# Fitting a helical minibinder to a phage tail assembly protein

A protein surface that mixes oily side chains with charged ones sets a binder two competing tasks. It must cover the nonpolar parts closely enough to exclude water, yet leave nearby charges either solvated or paired. The site considered here, on a phage tail assembly protein from Pseudomonadota, posed that problem for a 65-residue minibinder. All structures and binding outcomes below came from computation, and none was checked by experiment.

Target sequence: MTLAKRIAAKRADQQRGFSDVEEWGEADNPLRLYFTQVSARDIEKVQRKYPNFLAEPSMSAMVEMIIVKSEDEDGEKAFTLEDKSILLGEPVNVIAKVFGSIFDTDSPEDHLKN

Starting binder: MSEESRKILRVIAEFLPIIARLLDGDNGNDPSTRQKVGVLLRWIAMLLREVAENEERERRRRRRS

Predicted complex (target, then binder):
């Protein structure tokens, strides 16, 4: 097994971060969205549509990132690209909360900062 | 200040500690970590601009009504 394949396998075993979105839930049951760590591929997917995403973020680029990263509890994509117009209709604070949560996945705590 | 603006400001305040945690980690000078911090800082700047524009629009609407 190559080093790159060992790296990919170790990444696949990592626990996902999550965000509870009260605004998208029902009856005091927030919708939980799950996120794997942000990868170079994730950034590249958004940059393909929004080449200045890293320098000049926009609401549309934020929503694109949310669609790329959001999973349900089973690891399936929570949104499709067809959902973009619906998500762009949501309040800015809700979109911002979900977007920021994507970056709140824990980095490996191998033996640092404890 | 409008309720929407307050909610946006609360979100910004909630994610500033995330930026601090990324920078305080042993990998804080790592290029991928610096890229994530840069994205988050530009995102916060955009949100602050949205708050300022929203407050200006609300002030104009109240003056017209």
């Amino acid at each position: 097994m190559t080093l790159a394949k060992r790296i990919a396998a170790k990444r696949a075993d990592q626990q996902r971060g999550f965000s509870d979105v009260e605004e998208w839930g029902e009856a005091d049951n927030p919708l939980r969205l799950y996120f794997t760590q942000v990868s170079a591929r994730d950034i590249e997917k958004v940059q393909r549509k929004y080449p200045n995403f890293l320098a000049e973020p926009s609401m549309s680029a934020m929503v694109e990132m949310i669609i790329v990263k959001s999973e349900d509890e089973d690891g399936e994509k929570a949104f499709t690209l067809e959902d973009k117009s619906i998500l762009l209709g949501e309040p800015v604070n809700v979109i911002a909360k979900v977007f920021g949560s994507i970056f709140d996945t824990d980095s490996p705590e191998d033996h640092l900062k404890n | 200040m409008s309720e929407e603006s307050r909610k946006i400001l609360r979100v910004i305040a909630e994610f500033l500690p995330i930026i601090a945690r990324l920078l305080d980690g042993d990998n804080g000078n790592d290029p991928s970590t610096r890229q994530k911090v840069g994205v988050l800082l530009r995102w916060i700047a955009m949100l602050l601009r949205e708050v300022a524009e929203n407050e200006e629009r609300e002030r104009r609407r109240r003056r017209r009504s």

The starting binder had two main helices joined by a loop, and it could not be placed on the target with confidence. Each mutant was made from the baseline, meaning the best design up to that point, and was compared with it.

## Binder helix 2

The first mutant, V39->K/R42->Q, was a poorer predicted binder than the start. It replaced a small nonpolar side chain with a long cation and removed a positive charge about one helical turn away. Neither design had a dependable placement, so contacts could not explain the result, and the cost could not be assigned to either edit. Both were discarded.

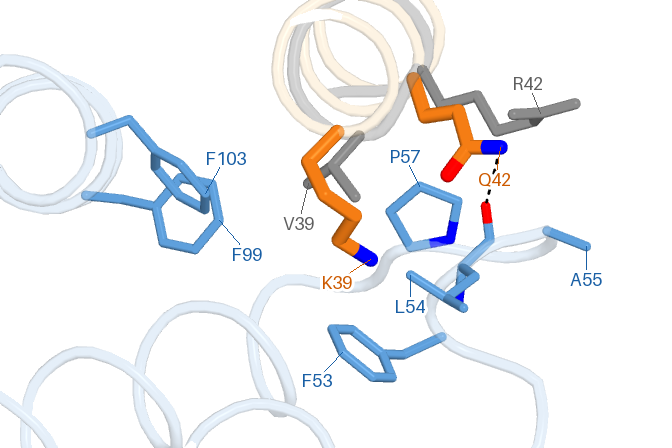
Binder edits V39->K/R42->Q near target F53, L54, A55, P57, F99 and F103, with old side chains in gray, new ones in orange and target residues in blue. Only one of the repeated predictions is pictured each time, with dashes for its possible hydrogen bonds; the description keeps to bonds found in a majority of the models.

With V39->A, predicted binding was essentially unchanged. The alanine grazed target L54, whereas the valine had no reliable position to compare it with. A lone methyl group offers little surface to bury, and this glancing contact brought no evident benefit. The baseline kept its valine.

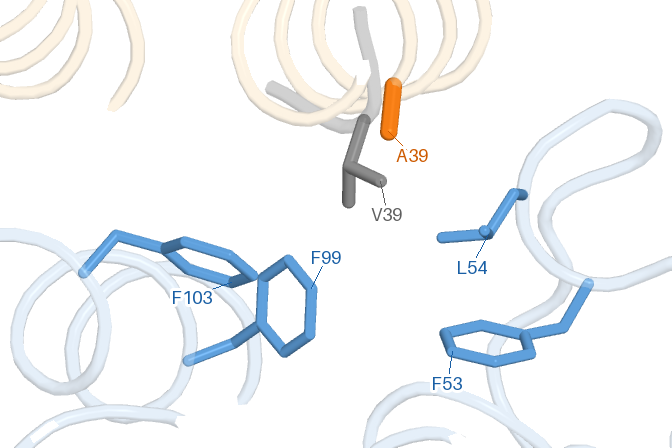
Binder edit V39->A beside target F53, L54, F99 and F103.

V39->P underperformed in silico. The binder again had no trustworthy placement, so no particular contact could be blamed. Proline lacks the backbone NH that a helix uses for hydrogen bonding, and it may have disturbed helix 2. The starting design remained the baseline.

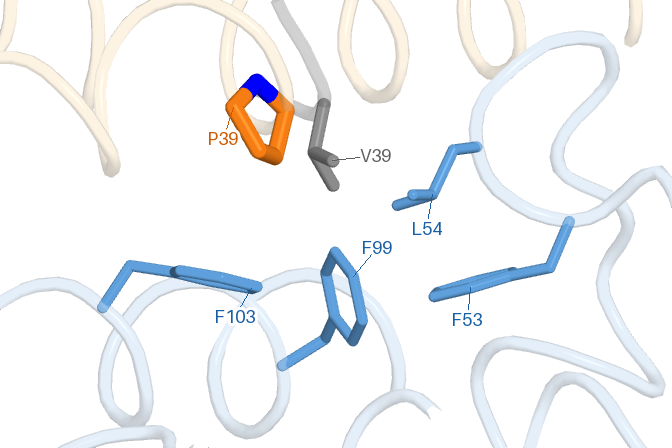
Binder edit V39->P with target F53, L54, F99 and F103.

## Binder helix 1

I18->R was predicted to stabilize the complex. The isoleucine design had lacked a defined binding position, but the arginine lay against target D104 and formed a salt bridge with it. Isoleucine has nothing to offer a carboxylate, while arginine supplies both opposite charge and hydrogen-bond donors. That pairing plausibly helped fix the binder in one orientation, and the mutant became the baseline.

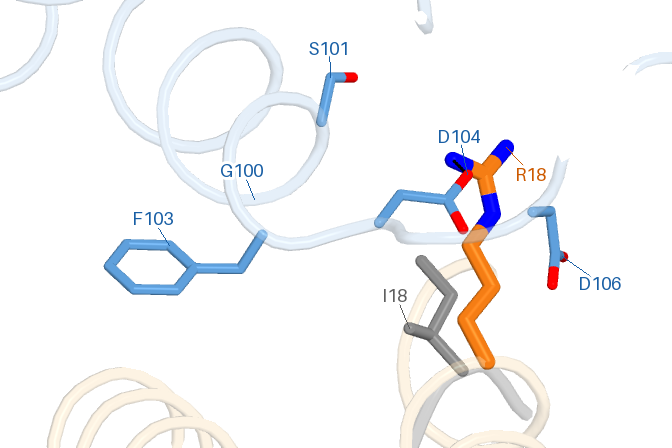
Binder edit I18->R near target G100, S101, F103, D104 and D106.

One turn farther along the helix, L22->K gave stronger predicted binding. The leucine had rested against target T105. The lysine instead lay along target D104, donated a hydrogen bond to the backbone of F103 and formed a salt bridge with D106. This acidic stretch of the target seemed better served by a flexible, positively charged side chain than by a purely nonpolar one. K22 was carried forward alongside R18.

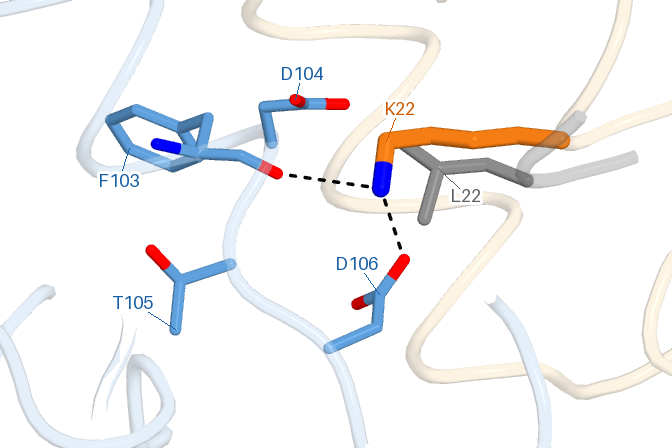
Binder edit L22->K beside target F103, D104, T105 and D106.

V11->Y was predicted to destabilize the complex severely. The valine had nestled against target N93, A96 and K97, and with tyrosine in its place the binder no longer docked convincingly. Where helices meet closely, a compact side chain lets the backbones approach each other. The large aromatic ring probably did not fit that space, and V11 was retained.

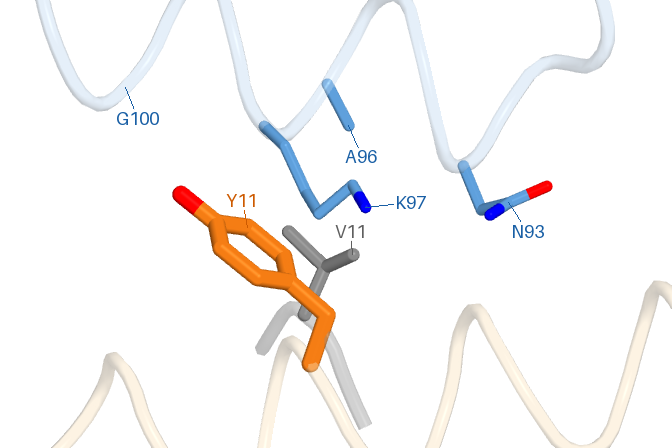
Binder edit V11->Y facing target N93, A96, K97 and G100.

## The central nonpolar patch and its surroundings

The double mutant N27->R/V39->I outperformed the baseline in silico. In the binder's loop, N27 had hydrogen-bonded to target D110, while the arginine only brushed S107. On helix 2, V39 had by this stage settled against target F99 and F103, and the isoleucine touched L54 and F103 instead. Binder K22 also stopped lying along target D104.

The extra carbon at position 39 may have filled the nonpolar patch better, and the added positive charge may have suited the acidic region near the loop. Neither edit was tested alone, so the credit could not be divided. Both entered the baseline.

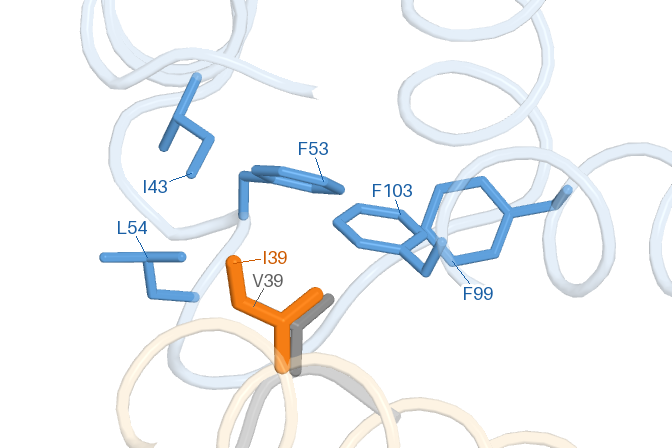
Binder edit V39->I among target I43, F53, L54, F99 and F103.

For I8->L/R42->I, predicted binding was much weaker. Leucine at position 8 kept the isoleucine's neighbors, target V92 and N93. The change at position 42 was more visible: arginine had hydrogen-bonded to the backbone of target L54 and leaned on A55 and P57, whereas isoleucine reached only A55. Losing the arginine's length and polar tip was a plausible cause, although a cost from the altered shape at position 8 could not be excluded. Neither edit was kept.

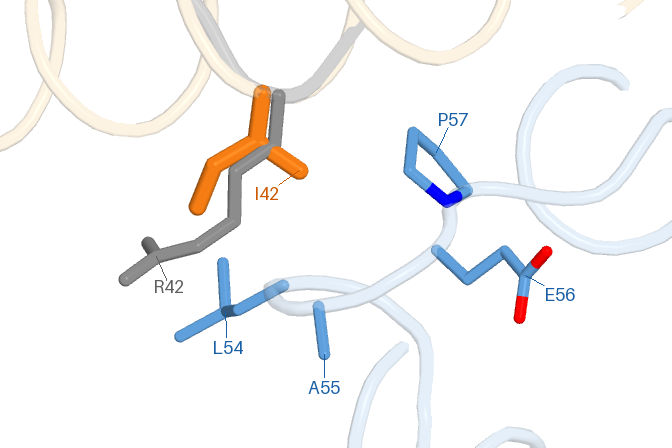
Binder edit R42->I near target L54, A55, E56 and P57.

I39->L/N54->A was a better predicted binder. The isoleucine had touched target L54 and F103, and the leucine kept both while also reaching F53 and P57. Binder position 54 had no persistent contact with the target as either asparagine or alanine. Elsewhere, binder K22 came to rest against target F103, binder Q35 against target L54, and binder W43 against target M62.

Leucine has the same atoms as isoleucine but branches farther from the backbone, which may have let it sit deeper among these nonpolar residues. Alanine favors a helix more than asparagine does and could have helped indirectly. The two effects were not separated, and the pair was adopted together.

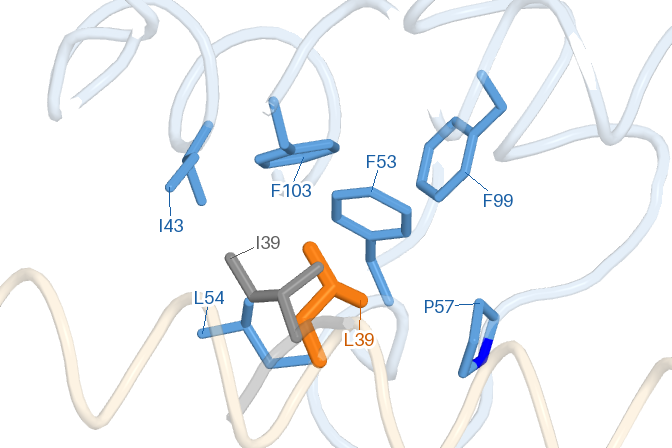
Binder edit I39->L with target I43, F53, L54, P57, F99 and F103.

W43->F was predicted to diminish binding. The tryptophan had spanned target M62, A96, F99 and G100, and the smaller phenylalanine kept all of these except G100. A new contact between binder M46 and target S58 did not make up the difference. Glycine leaves an open spot on a helix surface, which the broad indole ring was apparently better able to cover. W43 stayed.

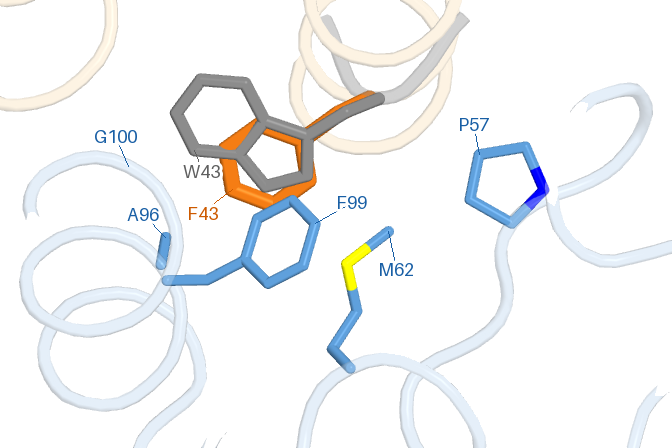
Binder edit W43->F beside target P57, M62, A96, F99 and G100.

## The two helices along target G100

P17->G was a far poorer predicted binder. Neither residue made lasting contact with the target, but the interface around them shifted. Binder F15 lost target K97 and S101, and binder K22 lost F103. Meanwhile binder R18 gained a hydrogen bond to the backbone of target G100 and closer contact with D104, and binder W43 reached F53.

Proline restricts the backbone and often bends a helix, while glycine makes it flexible. P17 may therefore have held helix 1 in a shape that presented F15 and K22 to the target together. The new contacts did not compensate, and the proline remained.

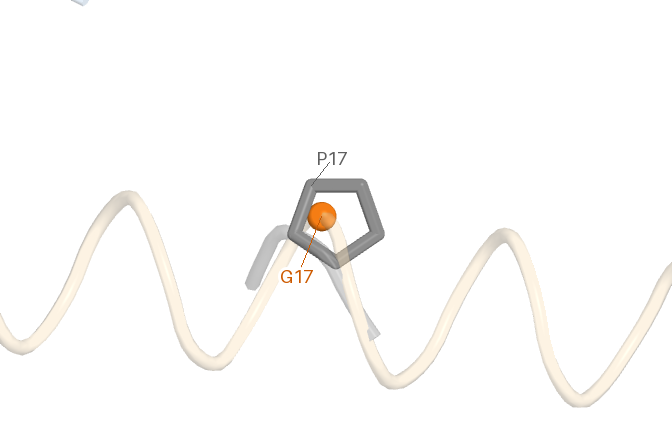
Binder edit P17->G, with no target residue close enough to be drawn.

Predicted binding also fell sharply with F15->W. The phenylalanine had lain across target K97, G100 and S101. Tryptophan kept G100 and S101 but left K97 and extended toward F103 and D104. The larger ring may have crowded the region used by binder R18, though the contacts alone did not establish this. Reaching more of the target did not mean a better fit, and the baseline kept F15.

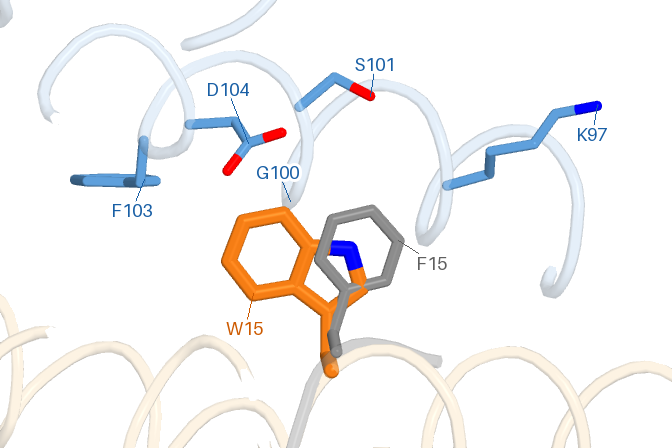
Binder edit F15->W along target K97, G100, S101, F103 and D104.

G38->E/W43->F underperformed in silico by a wide margin. Binder position 38 stayed clear of the target with either residue. The phenylalanine at 43 held on to target M62 and F99 but lost the tryptophan's contacts with A96 and G100, and binder L39 lost target P57. Because W43->F alone had been less damaging, the glutamate probably added to the harm, perhaps by shifting how helix 2 sat. Both edits were dropped.

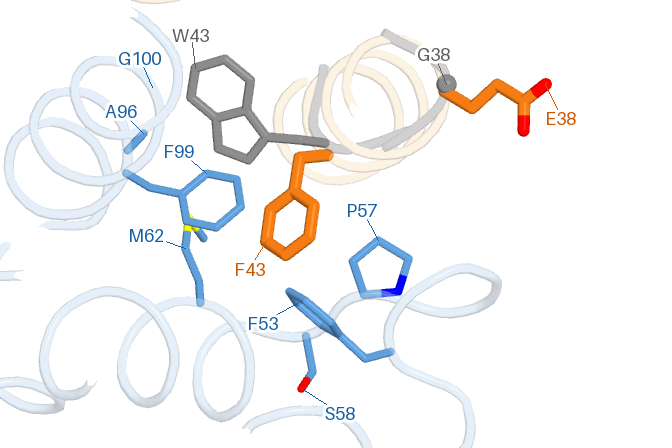
Binder edits G38->E/W43->F with target F53, P57, S58, M62, A96, F99 and G100.

## From the binder loop to the flanking helices

D26->P made no appreciable difference to predicted binding. The aspartate had no regular partner on the target, and the proline only skimmed target D110. This loop position apparently tolerated both the loss of a charge and a stiffer backbone. With no advantage to the edit, D26 was left in place.

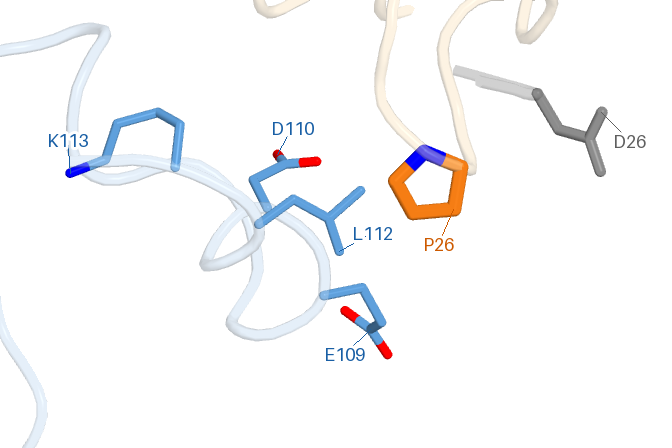
Binder edit D26->P near target E109, D110, L112 and K113.

L39->K was predicted to diminish binding greatly. The leucine had fitted among target F53, L54, P57 and F103, but the lysine retained only L54. The disruption spread: binder K22 left target F103, binder Q35 left target L54, and binder K36 lost its hydrogen bond to the backbone of target V38. A new salt bridge from K22 to target D104 did not offset these losses. Burying a charged amine among nonpolar groups is costly, which likely explained why lysine suited position 22 but not this one. L39 was retained.

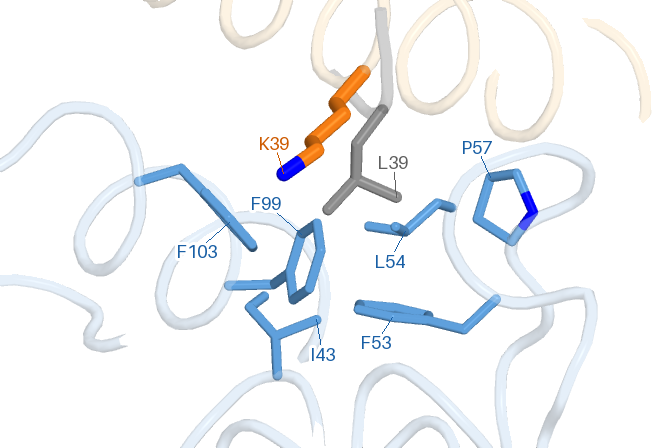
Binder edit L39->K among target I43, F53, L54, P57, F99 and F103.

The K7->L mutant performed about as well as the baseline in silico. Both side chains lay against target N93, suggesting that this peripheral contact did not depend on the lysine's charge. The edit was not carried forward.

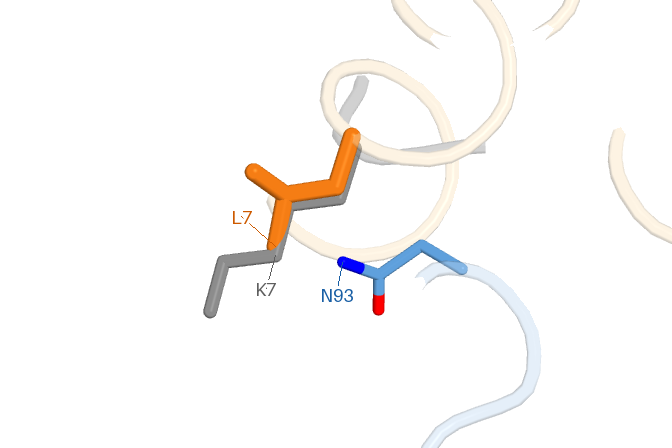
Binder edit K7->L beside target N93.

## What the target wants from a binder

The best design was the baseline established by I39->L/N54->A. Relative to the start it carried I18->R/L22->K/N27->R/V39->L/N54->A. It was a far better predicted binder, and its interface was modeled with confidence.

Final binder: MSEESRKILRVIAEFLPRIARKLDGDRGNDPSTRQKVGLLLRWIAMLLREVAEAEERERRRRRRS

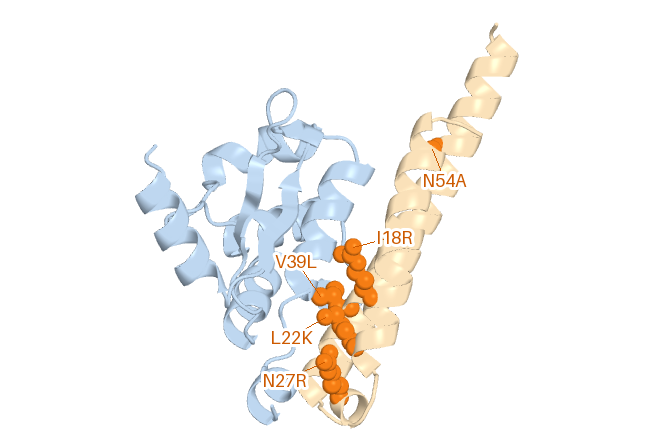
The whole final complex, with the target in pale blue, the binder in pale orange and side chains that differ from the start as orange spheres.

The predictions favored a closely fitted nonpolar center. On binder helix 2, that meant leucine at 39 against target F53, L54, P57 and F103, and tryptophan at 43 across target M62, A96, F99 and G100. Binder L40, M46 and L47 extended this surface, although they were never varied. On helix 1, the models preferred compact valine at 11 and phenylalanine at 15, with binder I8 lying against target V92 and N93.

At the acidic edge, the predictions favored long, positively charged side chains. Binder R18 paired with target D104, and binder K22 and K36 paired with target D106. Binder R27 hydrogen-bonded to target S107 and binder R42 rested on target A55 and P57, but the evidence for these two came only from combined edits.

The computed results argued against charge at binder position 39, bulkier rings at 11 or 15, a smaller ring at 43, and glycine in place of P17, even though that proline had no steady partner on the target. Positions 7 and 26 tolerated the substitutions tried. Overall, the models favored nonpolar side chains sized to their space in the center, with positive charges placed where the target's carboxylates could meet them.